# A minibinder interface on a Vibrionaceae DUF2190 protein

The starting design is an 84-residue minibinder that rests its third and fourth helices, and the loop between them, against a DUF2190 family protein from Vibrionaceae.

The target sequence, possibly one domain of the protein: MATIKAPSMHDRIYVGAHGNVSMALTQASLKAAAIGDVVEMVELPIGLSLTGFRVHTDGLGASVKIDIKSGDDVLAADVDVSSKTDEALVVPPTYNDEKRVLKVEIKGGEATGTLQVNPEYRVIGY

The starting binder: SREFRRLFERVMNAPESEFEQALQELVDYLRRLEEEGAEGVSFYVFEYETMYQMYRREAPYDPGVYDYVKEQARRGGEMYLENQ

A model of the two together, with the target as the first chain:
Amino acid sequence: MATIKAPSMHDRIYVGAHGNVSMALTQASLKAAAIGDVVEMVELPIGLSLTGFRVHTDGLGASVKIDIKSGDDVLAADVDVSSKTDEALVVPPTYNDEKRVLKVEIKGGEATGTLQVNPEYRVIGY
Amino acid sequence: SREFRRLFERVMNAPESEFEQALQELVDYLRRLEEEGAEGVSFYVFEYETMYQMYRREAPYDPGVYDYVKEQARRGGEMYLENQ
Repeated sequence: MATIKAPSMHDRIYVGAHGNVSMALTQASLKAAAIGDVVEMVELPIGLSLTGFRVHTDGLGASVKIDIKSGDDVLAADVDVSSKTDEALVVPPTYNDEKRVLKVEIKGGEATGTLQVNPEYRVIGY
Repeated sequence: SREFRRLFERVMNAPESEFEQALQELVDYLRRLEEEGAEGVSFYVFEYETMYQMYRREAPYDPGVYDYVKEQARRGGEMYLENQ
């Protein structure tokens, strides 16, 4: 099991002062990521309420599925990314009372290709 | 590809007052390519549409959104051009 840091982990995602719905752009290039590997996509600041995600891949390989997590919370499980995927996923709103990492666990098969998991969120403050 | 580069360079080099329009024109071009069946463009359509919507929604309230979205646009364009 390895941790893979996407380049977007170095981004500060946009934090608007007005509570508008915002999106953050993420991307990771995976090269034979193993089952059980964790891909850290982007850091989510305190005060953020996640409402969903946009998942985009060109297919990561046969049988590949992902779990999408914020910190230790699994927000979507067994998302099928074995073929070309462009899906908007709506989740019950969550609230970050601390900084969290948006991350992906690789399941089902070895993953190769570009992965984008773009959070949709509001910044509501503490 | 040549048209993408022209539009991308306008996004990166135009005055800030023209940024929204430049970004919109790049999005519109990518959407036309997608509608015409070009392969591999849908990823960039999503990236640039997201940038455009964020900029439109936040720019009246937060001048800092320009620098943020422009950096995202730079990364997306470099990725597109590398995949030519």

All structures and binding effects described here come from computation, not experiment.

On helix 3, the binder's F43 and F46 lie against target strands bearing R54, H56, T114 and Q116, while T50 and M51 meet the target's L25. The binder's M54, E58, D62, V65 and Y68 gather around the target's loop residue Y14, and its R75 forms a salt bridge with the target's D11. Each mutant is made from, and compared with, the best design so far, called the incumbent.

## Helix 3 and the target's strands

Putting F to P at position 43 and T to N at position 50 into the binder lowers predicted affinity. F43 had covered the target's H56, T114 and Q116, and T50 had touched its M23 and L25. Both changes remove nonpolar surface, but the mutant cannot be placed reliably, so neither can be singled out.

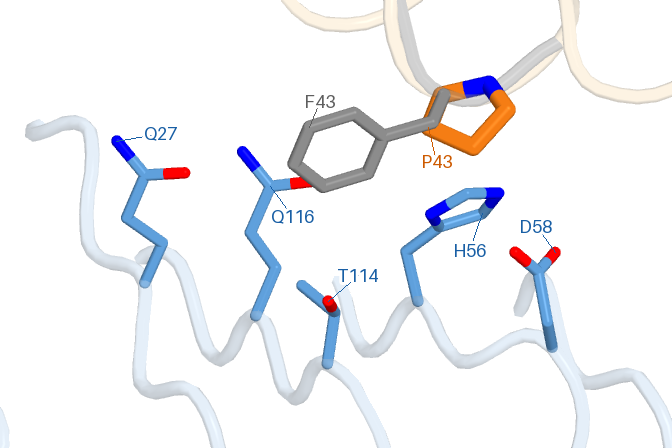
F to P at position 43, laid onto the incumbent's pose near target H56, T114 and Q116, with the old side chain gray, the new one orange and target residues blue. In every panel, a dashed line is a polar contact in that particular model; only those that persist from model to model count as bonds in the text.

The mutant with F to L at position 46, E to A at position 58 and Y to A at position 61 loses predicted affinity. Its placement is uncertain. Leucine offers less surface than F46 did to the target's R54 and H56, and alanines can reproduce neither E58's hydrogen bonds to the target's Y14 and N20 nor Y61's contact with its H18.

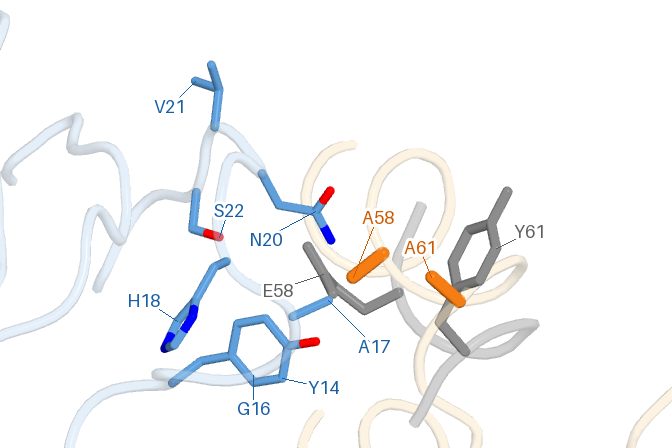
E to A at position 58 and Y to A at position 61, near target Y14, H18 and N20.

Swapping in F to P at position 43 and E to Q at position 58 is expected to make a stronger binder. Proline touches the target's T114, and its backbone hydrogen-bonds to Q116, while glutamine keeps the glutamate's bonds to the target's Y14 and N20. Elsewhere, the binder's S42 gains a hydrogen bond to target K84, and its Y68 engages target L25. The ring at 43 is evidently dispensable, and proline may suit this spot near the start of the helix, although it also appeared in the first, weaker mutant. This design becomes the incumbent.

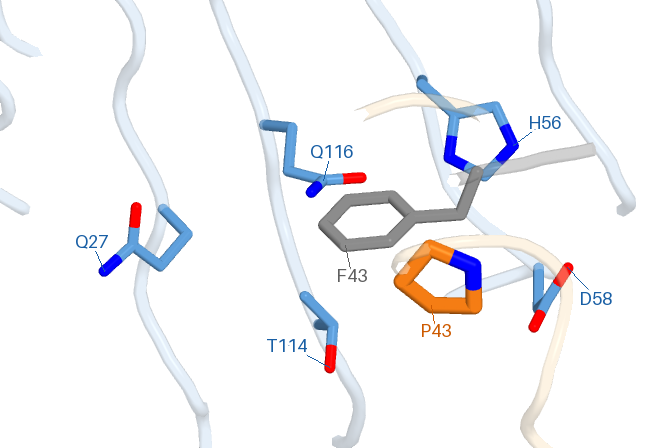
F to P at position 43, near target H56, T114 and Q116.

With P to L at position 43, M to I at position 54 and R to L at position 75, predicted affinity falls sharply. No dependable arrangement emerges. Leucine at 75 cannot pair with the target's D11, and branched isoleucine may not reach its Y14 as methionine did. Losing proline could also unsettle the backbone bond to target Q116.

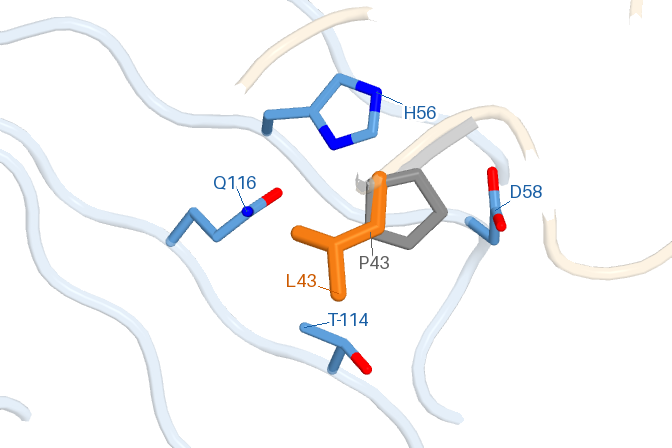
P to L at position 43, laid onto the incumbent's pose near target H56, T114 and Q116.

The mutant carrying E to Q at position 47, T to N at position 50 and G to Q at position 76 gains greatly in predicted affinity. Where E47 only grazed the target, Q47 lies against its L25 and Q116 and hydrogen-bonds to N118 and the backbone of T26. An amide can both donate and accept hydrogen bonds, which plausibly suits this uncharged polar patch better than a carboxylate does.

N50 contacts target M23 where threonine met L25, and Q76 reaches target Q27, which glycine could not. The binder's Q58, D62 and V65 also gain hydrogen bonds, while its S42 and Y68 lose bonds and Q58 no longer lies against target Y14. The credit cannot be divided, and all three changes pass into the new incumbent.

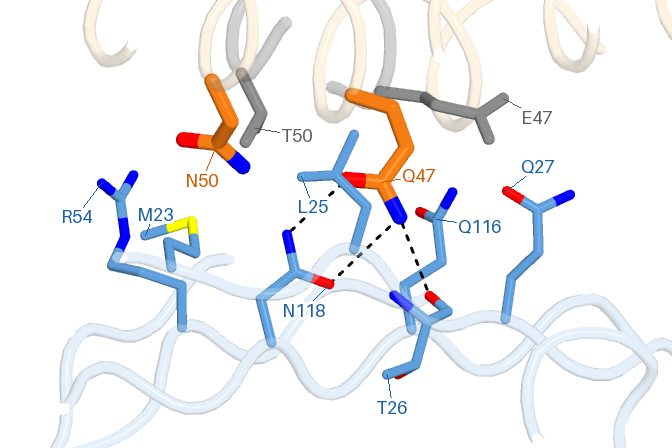
E to Q at position 47 and T to N at position 50, near target M23, L25, T26, Q116 and N118.

## The region around target Y14

Introducing Q to F at position 58, D to E at position 62 and Y to L at position 68 is predicted to weaken binding greatly. The model does not settle on a placement. Phenylalanine lacks the polar group through which Q58 bonded to the target's S22 and V21 backbone. The longer glutamate may misplace the bonds D62 made to the target's Y14 and A17 backbone, and leucine removes a ring from beside Y14.

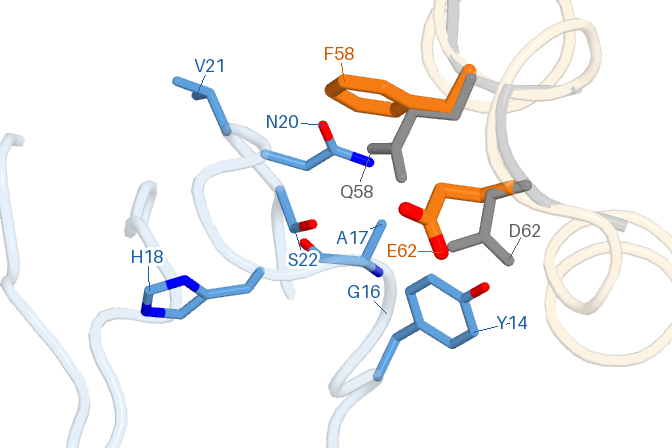
D to E at position 62 and Q to F at position 58, laid onto the incumbent's pose near target Y14, A17, V21 and S22.

When the binder takes D to Q at position 62, Y to N at position 68 and R to V at position 75, computed affinity drops steeply. Q62 and N68 both still touch the target's Y14, but Q62 lacks the bond to its A17 backbone, and valine gives up the salt bridge to its D11. The binder's M54, V65 and Q76 lose contacts too, though Q58 gains one with target N20. Merely touching Y14 thus appears insufficient when the surrounding contacts loosen.

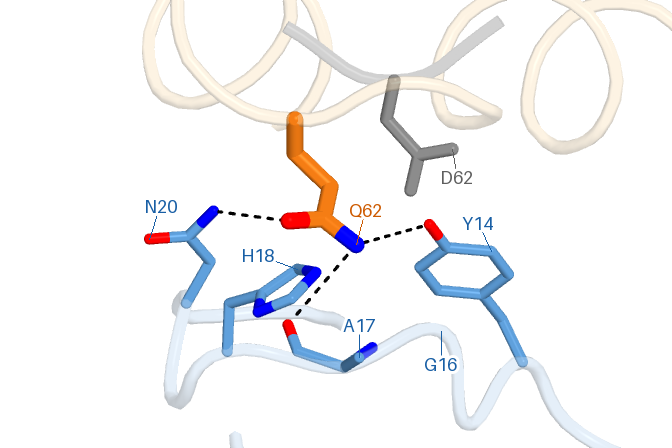
D to Q at position 62, near target Y14, A17 and N20.

## The central patch and its margins

The mutant with F to W at position 46, Q to R at position 47 and R to F at position 75 loses much predicted affinity. Its binding geometry is unresolved. F46 had nestled among the target's R54, H56, Q116 and N118, where tryptophan may be too large. Arginine at 47 would bring bulk and charge to the amide's site, and phenylalanine at 75 cannot form the salt bridge.

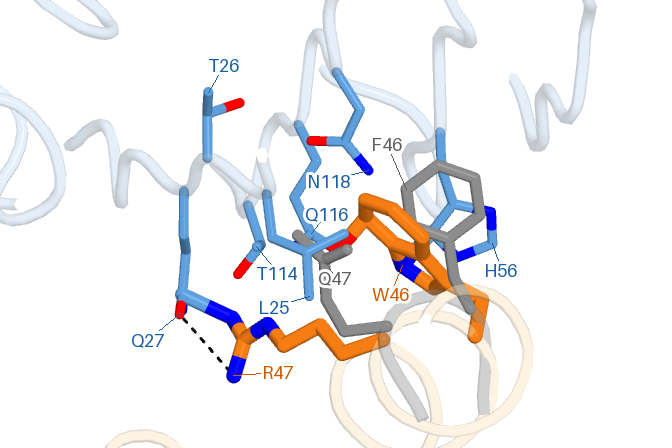
F to W at position 46 and Q to R at position 47, near target L25, H56, Q116 and N118.

Swapping in Q to N at position 47, V to E at position 65 and Q to Y at position 72 leaves a far weaker binder in the prediction. Without a trustworthy structure, the causes are conjectural. Asparagine keeps the amide but may be too short to bridge the target's T26 and N118. Glutamate puts a charge where valine lay against target Y14, and tyrosine enlarges a residue that had made only glancing contact.

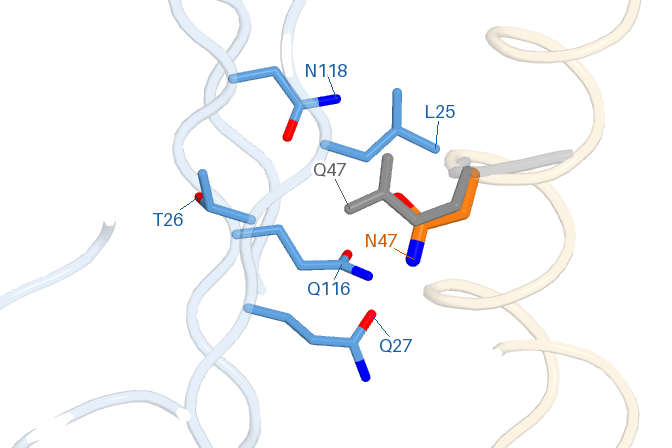
Q to N at position 47, laid onto the incumbent's pose near target T26, Q116 and N118.

With S to T at position 42, F to N at position 46 and D to T at position 62, modelled affinity falls a long way. The complex is poorly defined. Threonine retains the hydroxyl that S42 offered the target's K84, but asparagine strips the ring from 46, and threonine at 62 may not reproduce aspartate's bonds to the target's Y14 loop.

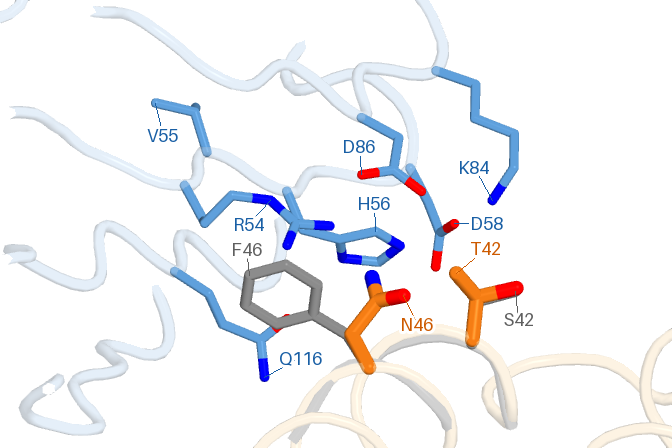
F to N at position 46 and S to T at position 42, laid onto the incumbent's pose near target R54, H56 and K84.

The mutant combining N to E at position 50 with M to T at position 79 loses predicted affinity. E50 stays against the target's M23 and adds a salt bridge to R54 and a hydrogen bond to N118, and the binder's M54 now also touches M23. T79, however, loses methionine's contact with target Q27. That loss, or the cost of stripping water from glutamate, may outweigh the gains, but the contacts alone do not explain the result.

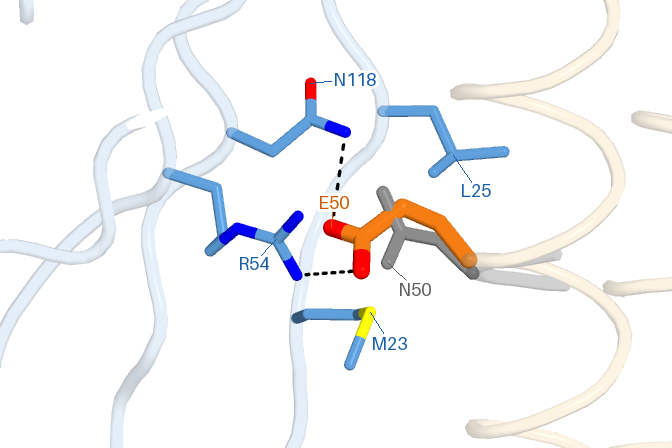
N to E at position 50, near target M23, R54 and N118.

Swapping in F to H at position 46, R to L at position 75 and M to E at position 79 is expected to leave a much weaker binder. The mutant has no reliable docking position. Histidine is smaller and more polar than the ring it replaces, leucine again forfeits the pairing with target D11, and glutamate puts a charge where methionine rested on target Q27.

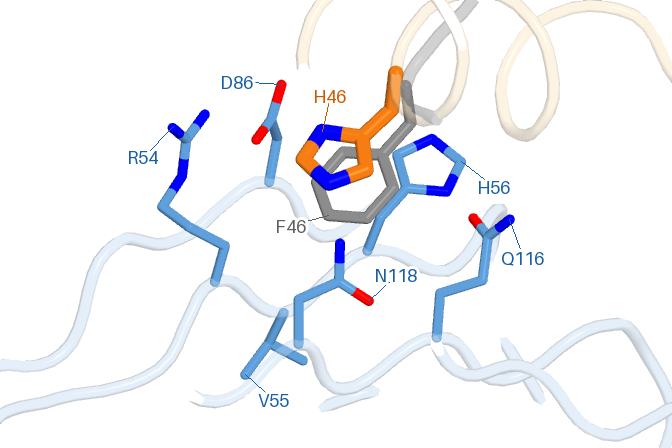
F to H at position 46, laid onto the incumbent's pose near target R54, H56, Q116 and N118.

## Along helices 3 and 4

Putting S to K at position 42 and G to D at position 64 into the binder sharply reduces predicted affinity. How the mutant sits is unclear. Lysine replaces a hydrogen-bond partner of the target's K84 with a like charge, which could repel it. G64 only brushed target Y14, but there may be little room for a side chain there.

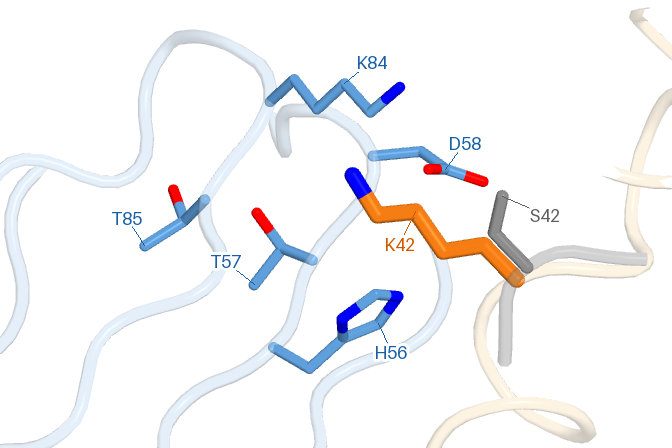
S to K at position 42, near target H56, D58 and K84.

The mutant with G to L at position 64 and Q to G at position 76 suffers a large predicted loss of affinity. It too lacks a credible placement. Restoring glycine at 76 removes the side chain that bonded to target Q27, although earlier designs docked without it. Both a charged and a nonpolar residue at 64 have now accompanied large losses, consistent with a need for glycine, though neither was tested alone.

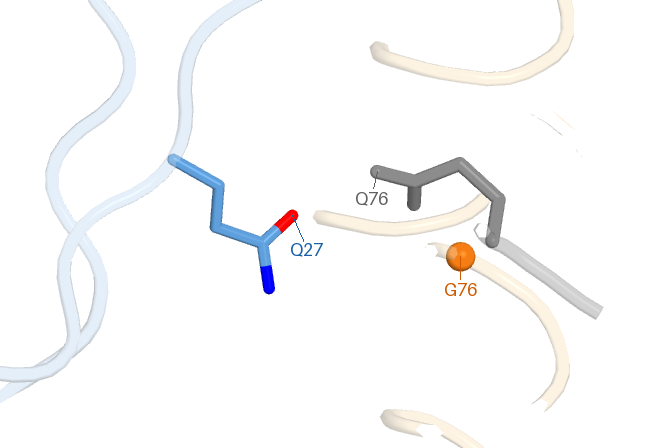
Q to G at position 76, near target Q27.

Swapping in P to N at position 43, Q to N at position 47 and Y to K at position 68 gives a far weaker binder by computation. The structure is too uncertain to read. The mutant gives up the proline that lay on the target's H56 and T114, again shortens the amide at 47, and trades a ring beside target Y14 for a flexible, charged chain.

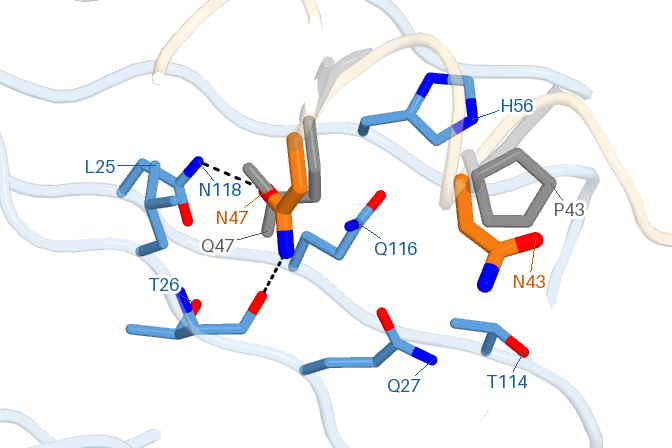
Q to N at position 47 and P to N at position 43, near target T26, H56, T114 and N118.

When M to L at position 54, V to I at position 65 and R to K at position 75 enter the binder, predicted affinity rises. L54 contacts the target's S22 where methionine met Y14, I65 stays against Y14 without valine's backbone hydrogen bond, and K75 preserves the salt bridge to D11. The binder's F46 also reaches target V55, while its Q58 loses the bond to S22. A snugger nonpolar fit may be responsible, though no change is isolated. This mutant becomes the incumbent.

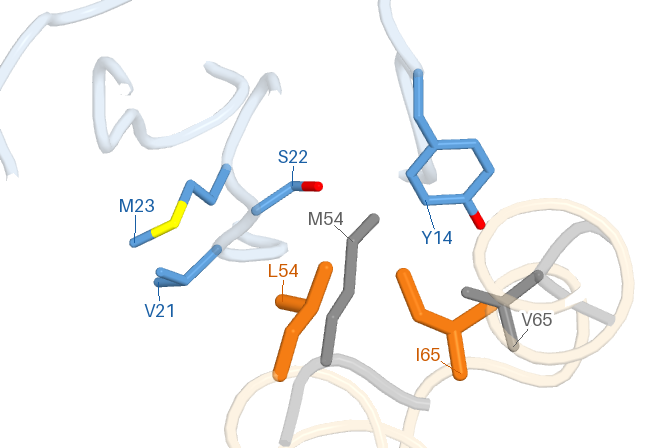
M to L at position 54 and V to I at position 65, near target Y14, S22 and M23.

## What the target asks of a binder

That last incumbent is the best design overall, with a confidently modelled interface and far better predicted binding than the start.

Its sequence: SREFRRLFERVMNAPESEFEQALQELVDYLRRLEEEGAEGVSPYVFQYENMYQLYRRQAPYDPGIYDYVKEQARKQGEMYLENQ

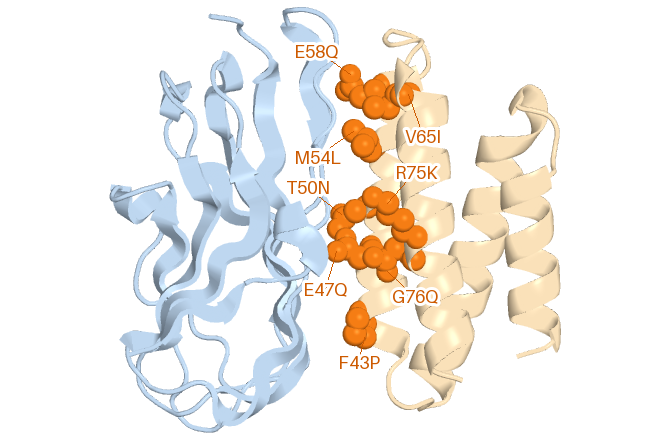
The final complex, with the target pale blue, the binder pale orange and side chains that differ from the start shown as orange spheres.

Because the changes always came in groups, each preference is an inference. On helix 3, the predictions favor phenylalanine at 46 against the target's strands and glutamine at 47, long enough to link the target's T26 backbone and N118. Small residues flank them: serine at 42 facing target K84, proline at 43 over H56 and T114, and asparagine at 50 against M23. Nonpolar side chains at 51 and 54 cover the target's L25 and S22.

Around the target's Y14, the predictions favor aspartate at 62, glycine at 64, valine or isoleucine at 65 and tyrosine at 68. Further along helix 4, they favor a positive charge at 75 for target D11, with glutamine at 76 and methionine at 79 against target Q27.

They argue against replacing the phenylalanine at 46, shortening or charging the amide at 47, putting lysine at 42, adding a side chain at 64, altering 62 or 68, and making 75 nonpolar.